# Reading a Binder Interface: Two Helices Against a Helix-Turn-Helix Protein

The target is a DNA-binding helix-turn-helix protein from an unclassified Veillonella; the sequence shown may be one domain of it. The binder is a small protein of 81 residues.

Target: MGTHLQSMESMPEYEEFCICLGRKIAWVRRCQGLSQKELSKRCGISPSYLAKIEGAKGSLGTSVQVLYLIAKTLQVDVATLVCHDEIDYQRVRMYKIKQRVMGYESNQLH

Starting binder: EEIHHLPGLILILKQEGNKLFIEIDPYDNADKSLVDKLKKLAEEFKKFLKYIDDDDDDLDEAIAIALDIMREVVEEIRAKQ

Co-folded model of the target and the binder:
């Protein structure tokens, strides 16, 4: 029985969505060989702001305007950045379990 | 089966079919706090995986995620040494 598990029967929590969003941005950026400094410069945002977006550190999201600029700069649809599957969310949830148990309050995406 | 030698303990990671096995074998001089955290993490991952159907294709991927995270923890412990 190849049923895809919906680990949550409702929408993911906003924090989970923001973590997945940041990870997806970082993934697409790295696939294009861009550093955070290079992407932030092209988007017109600070490198520290981009780092917060990618790591969900101190911010649980970003503005629609900034998301649009990132997608445009990376030459992908906004949907590419915001469409997450169940495995994406399972990874985030298990990573949060690690952070809670091991005592890492703000684990960082590099 | 993966065997990781850490300060004061051995950590064994393996998957058998659709089940994840995480064994922590501490020596007498092991850091009790670290051992307790590792045992708790293993327990929490096993509880999380029980919500996934045994015959679901996602179970294998979820177990792979758990193993990857355990490998990250091993590297973080080694980096502190």
């Amino acid at each position: 029985m190849g049923t895809h598990l919906q680990s949550m029967e409702s929408m993911p929590e906003y924090e989970e969505f923001c973590i997945c969003l940041g990870r997806k941005i970082a993934w697409v950026r790295r696939c294009q060989g861009l550093s955070q400094k290079e992407l932030s410069k092209r988007c017109g945002i600070s490198p520290s702001y981009l780092a917060k977006i990618e790591g969900a550190k101190g911010s649980l999201g970003t503005s629609v305007q900034v998301l649009y600029l990132i997608a445009k700069t990376l030459q992908v649809d906004v949907a590419t950045l915001v469409c997450h599957d169940e495995i994406d969310y399972q990874r985030v949830r298990m990573y949060k379990i690690k952070q809670r148990v091991m005592g890492y309050e703000s684990n960082q995406l590099h | 089966e993966e065997i990781h030698h850490l300060p004061g303990l051995i950590l064994i990671l393996k998957q058998e079919g659709n089940k994840l096995f995480i064994e922590i074998d501490p020596y007498d001089n092991a850091d009790k706090s670290l051992v307790d955290k590792l045992k708790k993490l293993a327990e929490e991952f096993k509880k999380f995986l029980k919500y996934i159907d045994d015959d679901d294709d996602d179970l294998d991927e979820a177990i792979a995620i758990a193993l990857d995270i355990m490998r990250e923890v091993v590297e973080e412990i080694r980096a502190k040494q």

Every structure and outcome here is a computed prediction; no assay has measured any of them.

The site centers on a target helix running from E86 to M102, with Y104 in the loop beyond it and R23, W27 and R30 on a helix nearby. It mixes oily residues (I87, M94, I97, V101, M102) with many positive ones (R91, R93, K98, R100). The starting binder lays two helices here. On helix 1, L41, F45 and F48 cover the oily residues, while E44 pairs with R100. On helix 2, I65, I69 and V73 add oily contact, and E72 and E76 pair with K98.

Each candidate below carries mutations made to the template, the best design so far. A candidate predicted to be better becomes the new template. Try to guess each answer before reading it.

## 1. Positions 72 and 76

Q: What happens to binding of the target when the binder carries E72→A + E76→F?

A: Binding probably deteriorates, by a large margin, so the template stays. Both template glutamates, on helix 2, form salt bridges with target K98, and E76 also hydrogen-bonds to and packs against Y104. Neither replacement is charged, so losing the attraction to K98 is a likely cause. The model finds no reliable pose for this candidate, so its new contacts are unknown.

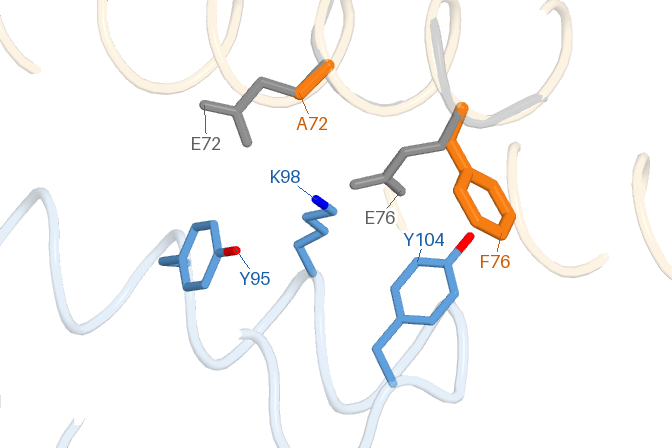
Close-up of E72→A and E76→F near target Y95, K98 and Y104, with the old side chains gray, the new ones orange and the target's residues blue. Here and below, any dashes link polar atoms that lie close in one sampled model; only those that persist from model to model count as bonds in the text.

## 2. Positions 62, 65 and 72

Q: Does A62→R + I65→M + E72→D compromise binding relative to the template?

A: No, it is predicted to match it, and the template stays. On helix 2, A62 only grazes target Q90 and M94, while R62 hydrogen-bonds to Q90 and packs on it. M65 keeps I65's contacts with R91 and M94 and adds I87. D72 gives up K98 but pairs with R23 and R30. Elsewhere, binder D68 gains a salt bridge with R30, I69 reaches Y95, and E44 loses R100. Gains and losses may simply offset each other.

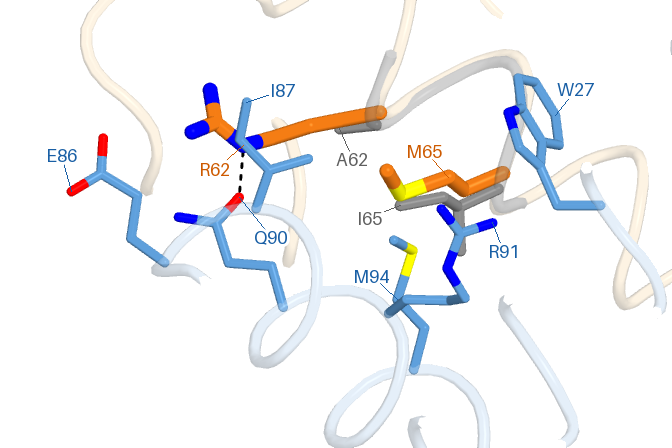
Close-up of A62→R and I65→M near target W27, E86, I87, Q90, R91 and M94.

## 3. Positions 41, 55 and 66

Q: Is the L41→R + D55→E + A66→G variant an improvement over the template for binding the target?

A: No, it is predicted to be a large step backward, and the template stays. L41, midway along helix 1, lies against target I97, K98, V101 and M102. D55, in the loop, has no steady contact, and A66 only brushes M94. Arginine probably suits position 41 poorly because it brings positive charge close to K98. No dependable pose emerges, and the three mutations cannot be separated.

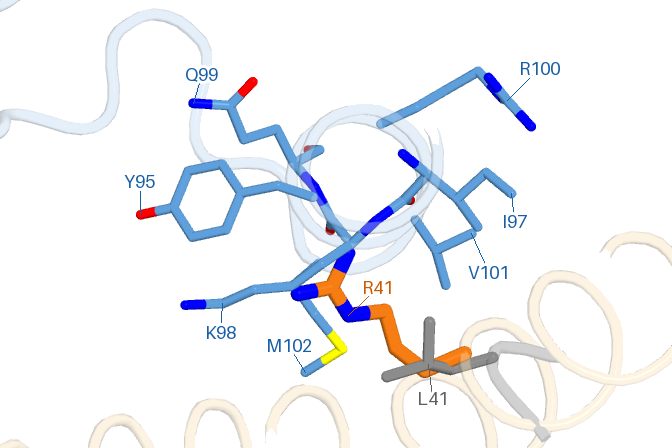
Close-up of L41→R near target Y95, I97, K98, Q99, R100, V101 and M102.

## 4. Positions 41, 44 and 65

Q: What happens to binding when the binder carries L41→E + E44→Y + I65→R?

A: Binding probably deteriorates, again by a large margin, and the template stays. L41 packs on target I97, K98, V101 and M102; E44 packs on I97 and pairs with R100; I65 packs on R91 and M94. Charged side chains at 41 and 65 likely sit badly against the oily residues there. The candidate's pose is too uncertain to show what replaces the old contacts.

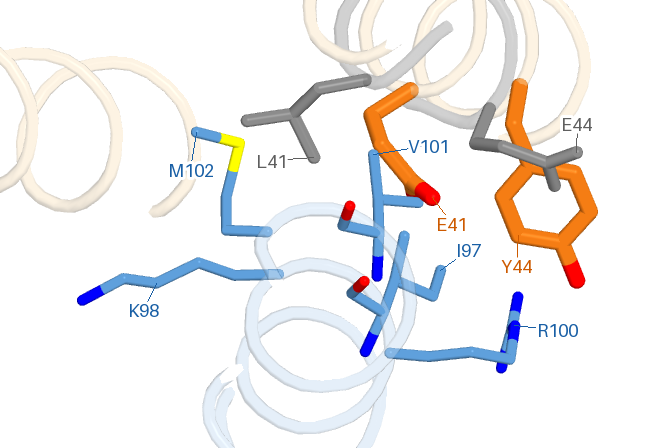
Close-up of L41→E and E44→Y near target I97, K98, R100, V101 and M102.

## 5. Positions 41 and 55

Q: Does L41→W + D55→F compromise binding relative to the template?

A: Yes, it is predicted to compromise it badly, so the template stays. Tryptophan is oily, like the L41 it replaces against I97, K98, V101 and M102, but much larger, and it may not fit. D55 had no steady target contact to lose. With no trustworthy pose, the share due to F55 remains open.

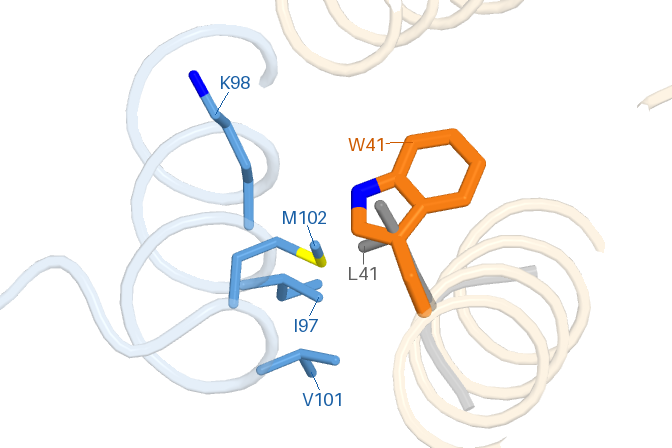
Close-up of L41→W near target I97, K98, V101 and M102.

## 6. Positions 45, 48 and 58

Q: Is the F45→L + F48→V + D58→M variant an improvement over the template?

A: Yes, a predicted improvement, and all three mutations enter the template. On helix 1, L45 keeps M94 but drops I97, and V48 keeps R93 and M94 but drops Q90 and I97. On helix 2, M58 packs on E86 where D58 packed on I87. Binder I65 gains I87 and D68 gains W27, while L41 loses V101 and K40 comes near the like-charged R100. These contacts do not clearly explain the gain.

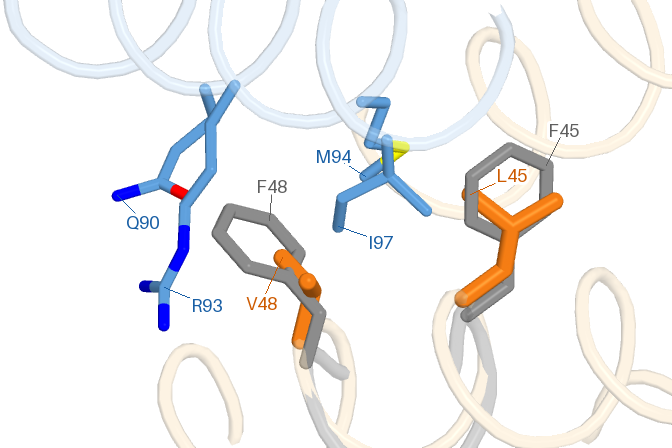
Close-up of F45→L and F48→V near target Q90, R93, M94 and I97.

## 7. Positions 34, 62 and 73

Q: What happens to binding when the binder carries L34→F + A62→S + V73→T?

A: Binding probably improves, and the template takes on all three. F34 packs on target M102, which L34 only grazed. S62 hydrogen-bonds to Q90, whereas T73 merely skims K98 and M102, where V73 packed. M58 now reaches I87 and Q90, I65 trades I87 for Q90, V48 loses R93, and K40 moves away from R100. Serine's polar side chain plausibly suits polar Q90 better than alanine's, though no variant isolates it.

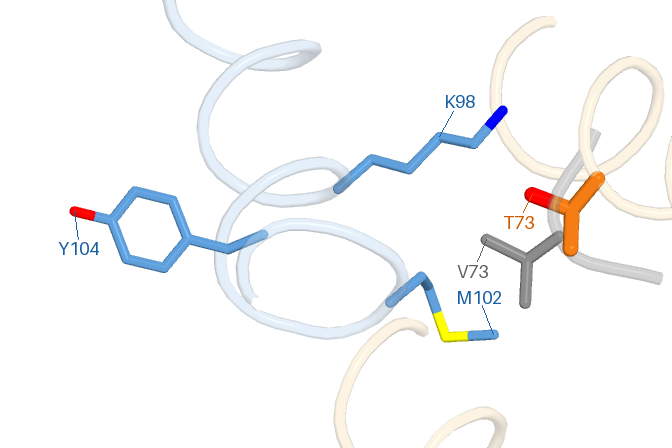
Close-up of V73→T near target K98, M102 and Y104.

## 8. Positions 38 and 68

Q: Does L38→Y + D68→N compromise binding relative to the template?

A: Yes, severely, according to the prediction, and the template stays. Y38 grazes M102 just as L38 did. D68 packs on target W27 and R30 and pairs with R30; N68 hydrogen-bonds to Y95 instead. Asparagine is neutral, so the lost salt bridge is a plausible cause. Binder A64 also loses W27, while E61 gains a salt bridge with R91 and T73 packs on M102.

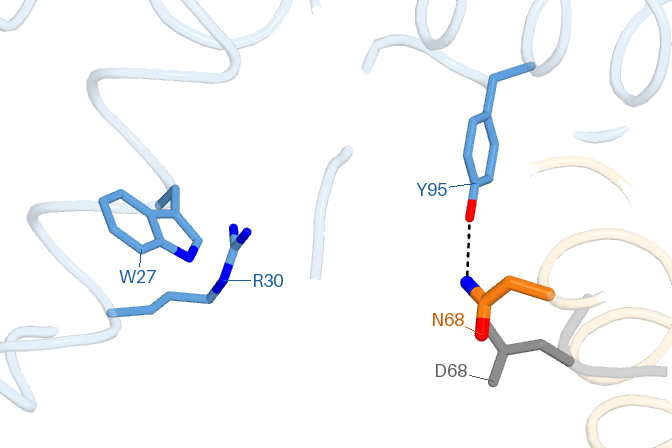
Close-up of D68→N near target W27, R30 and Y95.

## 9. Positions 51 and 61

Q: Is the Y51→E + E61→Q variant an improvement over the template?

A: Yes, a predicted improvement, and both mutations are carried forward. Y51, near the end of helix 1, has no steady contact, while E51 forms a salt bridge with target R93. Opposite charge probably helps here. Q61 packs on I87 as E61 did. V48 regains R93 and A66 packs on M94, but F34 loses M102, M58 loses Q90 and A64 loses W27.

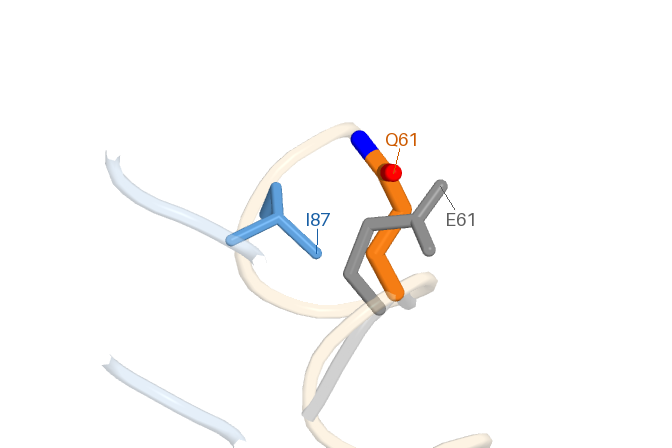
Close-up of E61→Q near target I87.

## 10. Positions 48, 58 and 61

Q: What happens to binding when the binder carries V48→F + M58→V + Q61→L?

A: Binding probably deteriorates, by a large margin, and the template stays. F48 adds Q90 and I97 to V48's contacts with R93 and M94. V58 keeps I87 but loses E86, and L61 still packs on I87. Meanwhile E51 loses its salt bridge with R93, which may outweigh the wider contact. I65 also loses Q90 and A66 loses M94, though F34 regains M102.

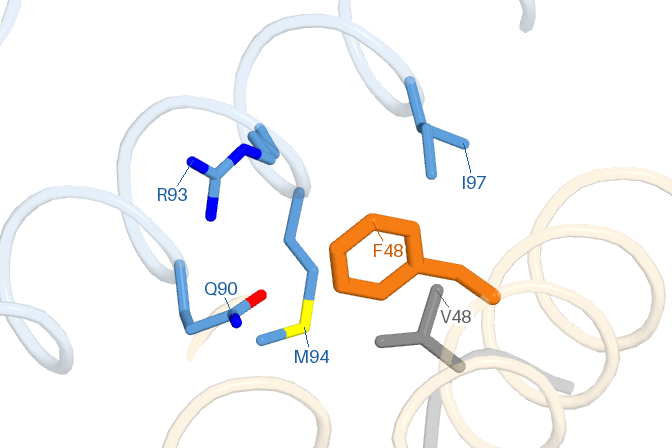
Close-up of V48→F near target Q90, R93, M94 and I97.

## 11. Positions 41 and 61

Q: Does L41→I + Q61→W compromise binding relative to the template?

A: No, it is predicted to match it, so the template stays. I41 keeps K98 and M102 and exchanges I97 for V101. Isoleucine is oily and close to leucine in size, which may be why it is tolerated. W61 keeps I87 and adds W27. F34 gains M102, K37 gains V101 and M58 gains Q90, while A66 loses M94.

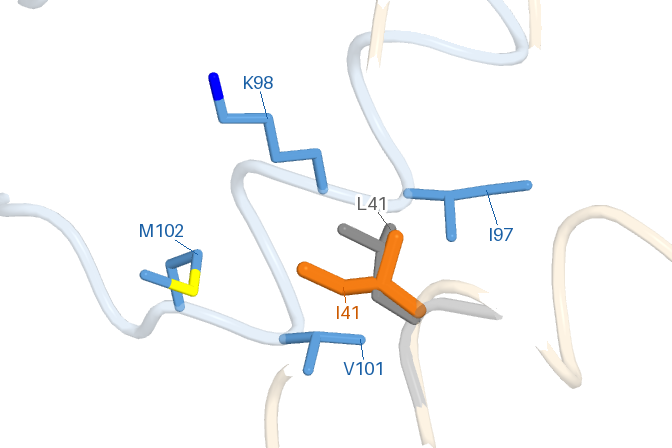
Close-up of L41→I near target I97, K98, V101 and M102.

## 12. Positions 44, 62 and 75

Q: Is the E44→M + S62→D + E75→R variant an improvement over the template?

A: No, it is predicted to be a large step backward, and the template stays. M44 packs on I97 as E44 did. D62 loses S62's hydrogen bond to Q90. E75 grazes R30, but R75 puts a like charge beside it, and that repulsion probably hurts. K37 loses M102 and A66 loses M94; I65 swaps Q90 for W27, and I52 gains Q90.

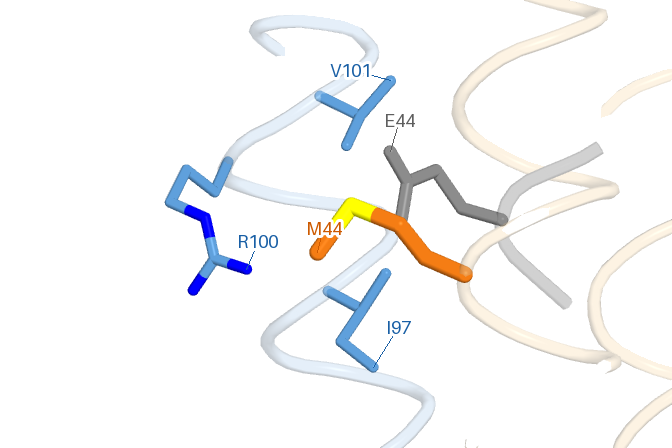
Close-up of E44→M near target I97, R100 and V101.

## 13. Positions 76 and 80

Q: What happens to binding when the binder carries E76→D + K80→A?

A: Binding probably stays level, and the template is unchanged. D76 retains the salt bridge with target K98, presumably because it keeps the negative charge. K80, near the end of helix 2, only skims Y104, so A80 gives up little.

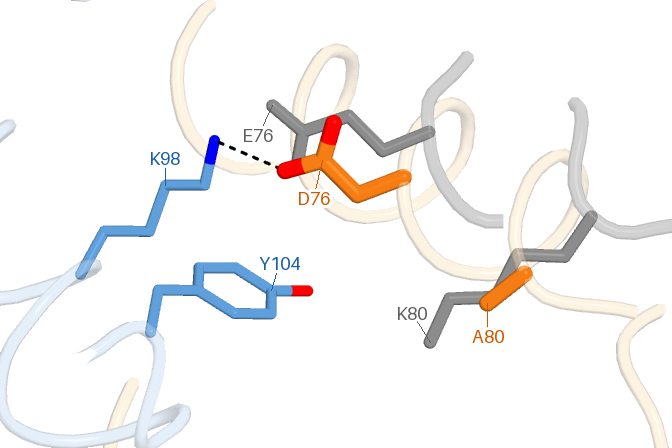
Close-up of E76→D and K80→A near target K98 and Y104.

## 14. Positions 34, 45 and 52

Q: Does F34→Y + L45→P + I52→T compromise binding relative to the template?

A: Yes, by a large predicted margin, and the template stays. F34 grazes M102, L45 packs on M94, and I52, in the loop, grazes Q90. Proline tends to break helices, so P45 is a likely culprit within helix 1. The model gives no pose firm enough to judge the others.

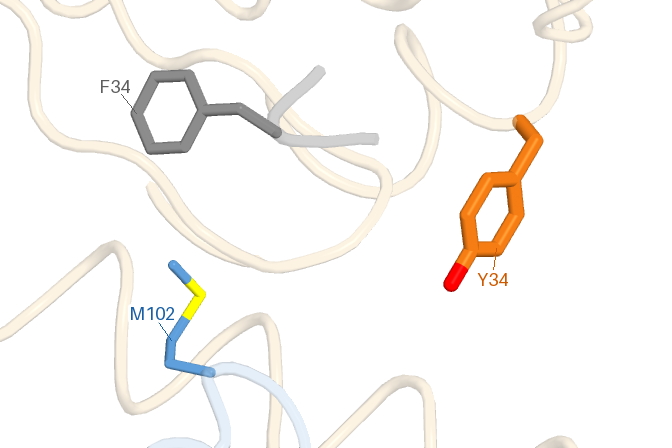
Close-up of F34→Y near target M102.

## 15. Positions 64, 72 and 76

Q: Is the A64→V + E72→D + E76→K variant an improvement over the template?

A: No, the prediction is a large step backward, and the template stays. V64 packs on W27, which A64 only grazed. E72 pairs with R23, R30 and K98, but D72 keeps only K98. K76 has no steady contact; sharing K98's positive charge, it cannot replace E76's salt bridge, a probable cost. F34 gains M102, and D55 comes near the like-charged E86.

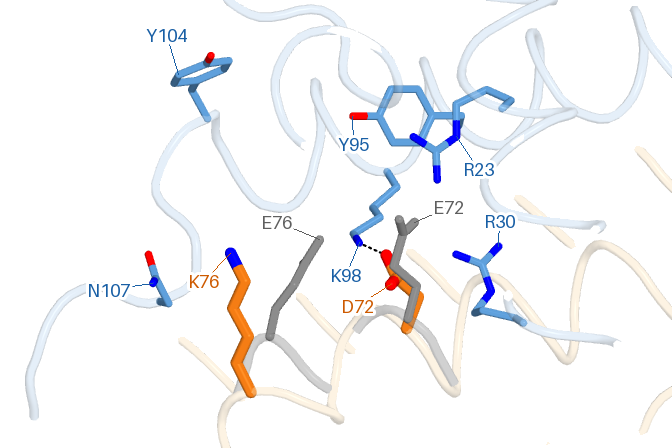
Close-up of E72→D and E76→K near target R23, R30, Y95, K98, Y104 and N107.

## 16. Positions 37 and 45

Q: What happens to binding when the binder carries K37→A + L45→A?

A: Binding probably deteriorates, plainly though not drastically, and the template stays. K37 packs on M102, while A37 only grazes it and V101. A45 still packs on M94, but alanine is smaller and may cover less of the surface. A64 gains W27 and A66 loses M94.

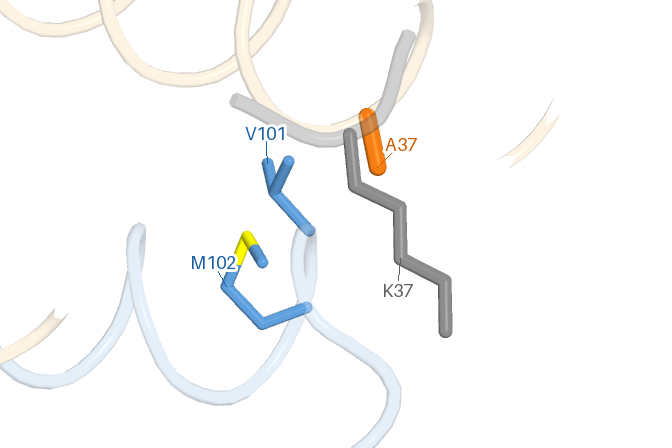
Close-up of K37→A near target V101 and M102.

## 17. Positions 48 and 51

Q: Does V48→F + E51→N compromise binding relative to the template?

A: Yes, heavily, by the prediction, and the template stays. F48 again adds Q90 and I97 to R93 and M94. N51 has no steady contact: being neutral, it cannot keep E51's salt bridge with R93, which likely matters. E44 loses I97, I65 loses Q90 and A66 loses M94, while F34 gains M102 and E72 engages Y95.

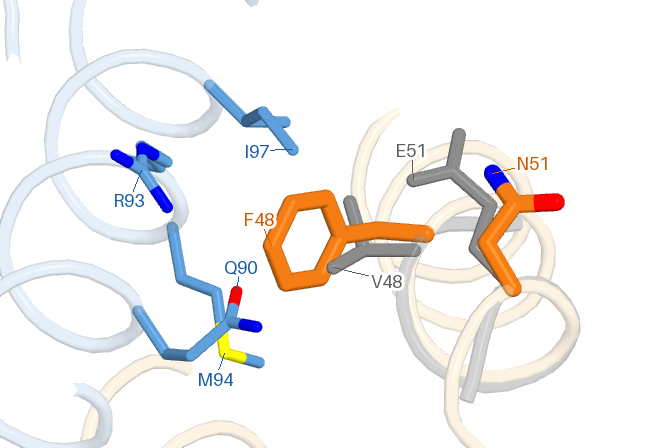
Close-up of V48→F and E51→N near target Q90, R93, M94 and I97.

## 18. Positions 41, 51 and 68

Q: Is the L41→Y + E51→Y + D68→K variant an improvement over the template?

A: No, it is predicted to be a large step backward, and the template stays. Y41 keeps L41's contacts and adds V101. Y51, however, loses the salt bridge with R93, and K68 loses both W27 and the pairing with R30. Lost negative charge facing these arginines is the likeliest reason. E72 also gives up R23 and R30 for a hydrogen bond to Y95. L45 gains I97 and I52 gains Q90, while I65 loses Q90.

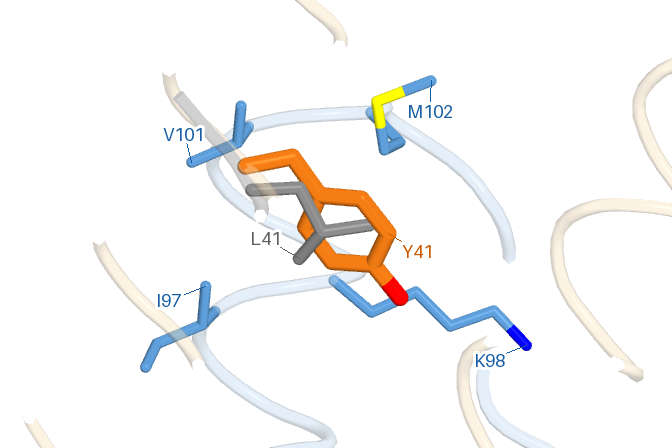
Close-up of L41→Y near target I97, K98, V101 and M102.

## The best design

The template from candidate 9 remains the best. It differs from the start by L34→F, F45→L, F48→V, Y51→E, D58→M, E61→Q, A62→S and V73→T, and is predicted to bind far better.

Final binder: EEIHHLPGLILILKQEGNKLFIEIDPYDNADKSFVDKLKKLAEELKKVLKEIDDDDDMLDQSIAIALDIMRETVEEIRAKQ

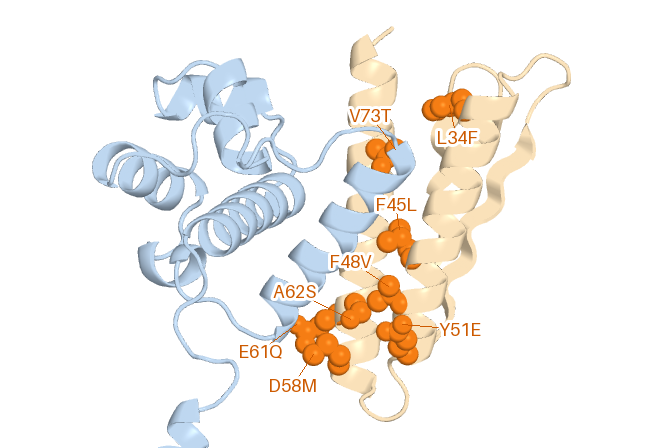
The whole final complex, with the target pale blue, the binder pale orange and the side chains that differ from the start shown as orange spheres.

## What this target wants from a binder

The predictions favor an oily center edged with negative charge. At position 41, facing I97, K98 and M102, leucine serves well and isoleucine matches it, while arginine, glutamate, tryptophan and tyrosine all appear in failing candidates. Leucine at 45 and valine at 48 belong to the best design; returning phenylalanine to 48 fails twice, each time in company. I65 and I69 add oily contact around M94.

Around the center, acids suit the target's positive residues: E51 for R93, D68 for R30, E72 for R23, R30 and K98, and E76 for K98. Aspartate holds level at 76, but its record at 72 is mixed. S62 offers Q90 a hydrogen bond, and position 61 tolerates glutamine or tryptophan against I87.

What to avoid, on these predictions, is positive charge facing R23, R30 or K98, neutral replacements for the pairing acids, and proline within helix 1. Most of these mutations were tried together, so the blame on any single one remains an inference.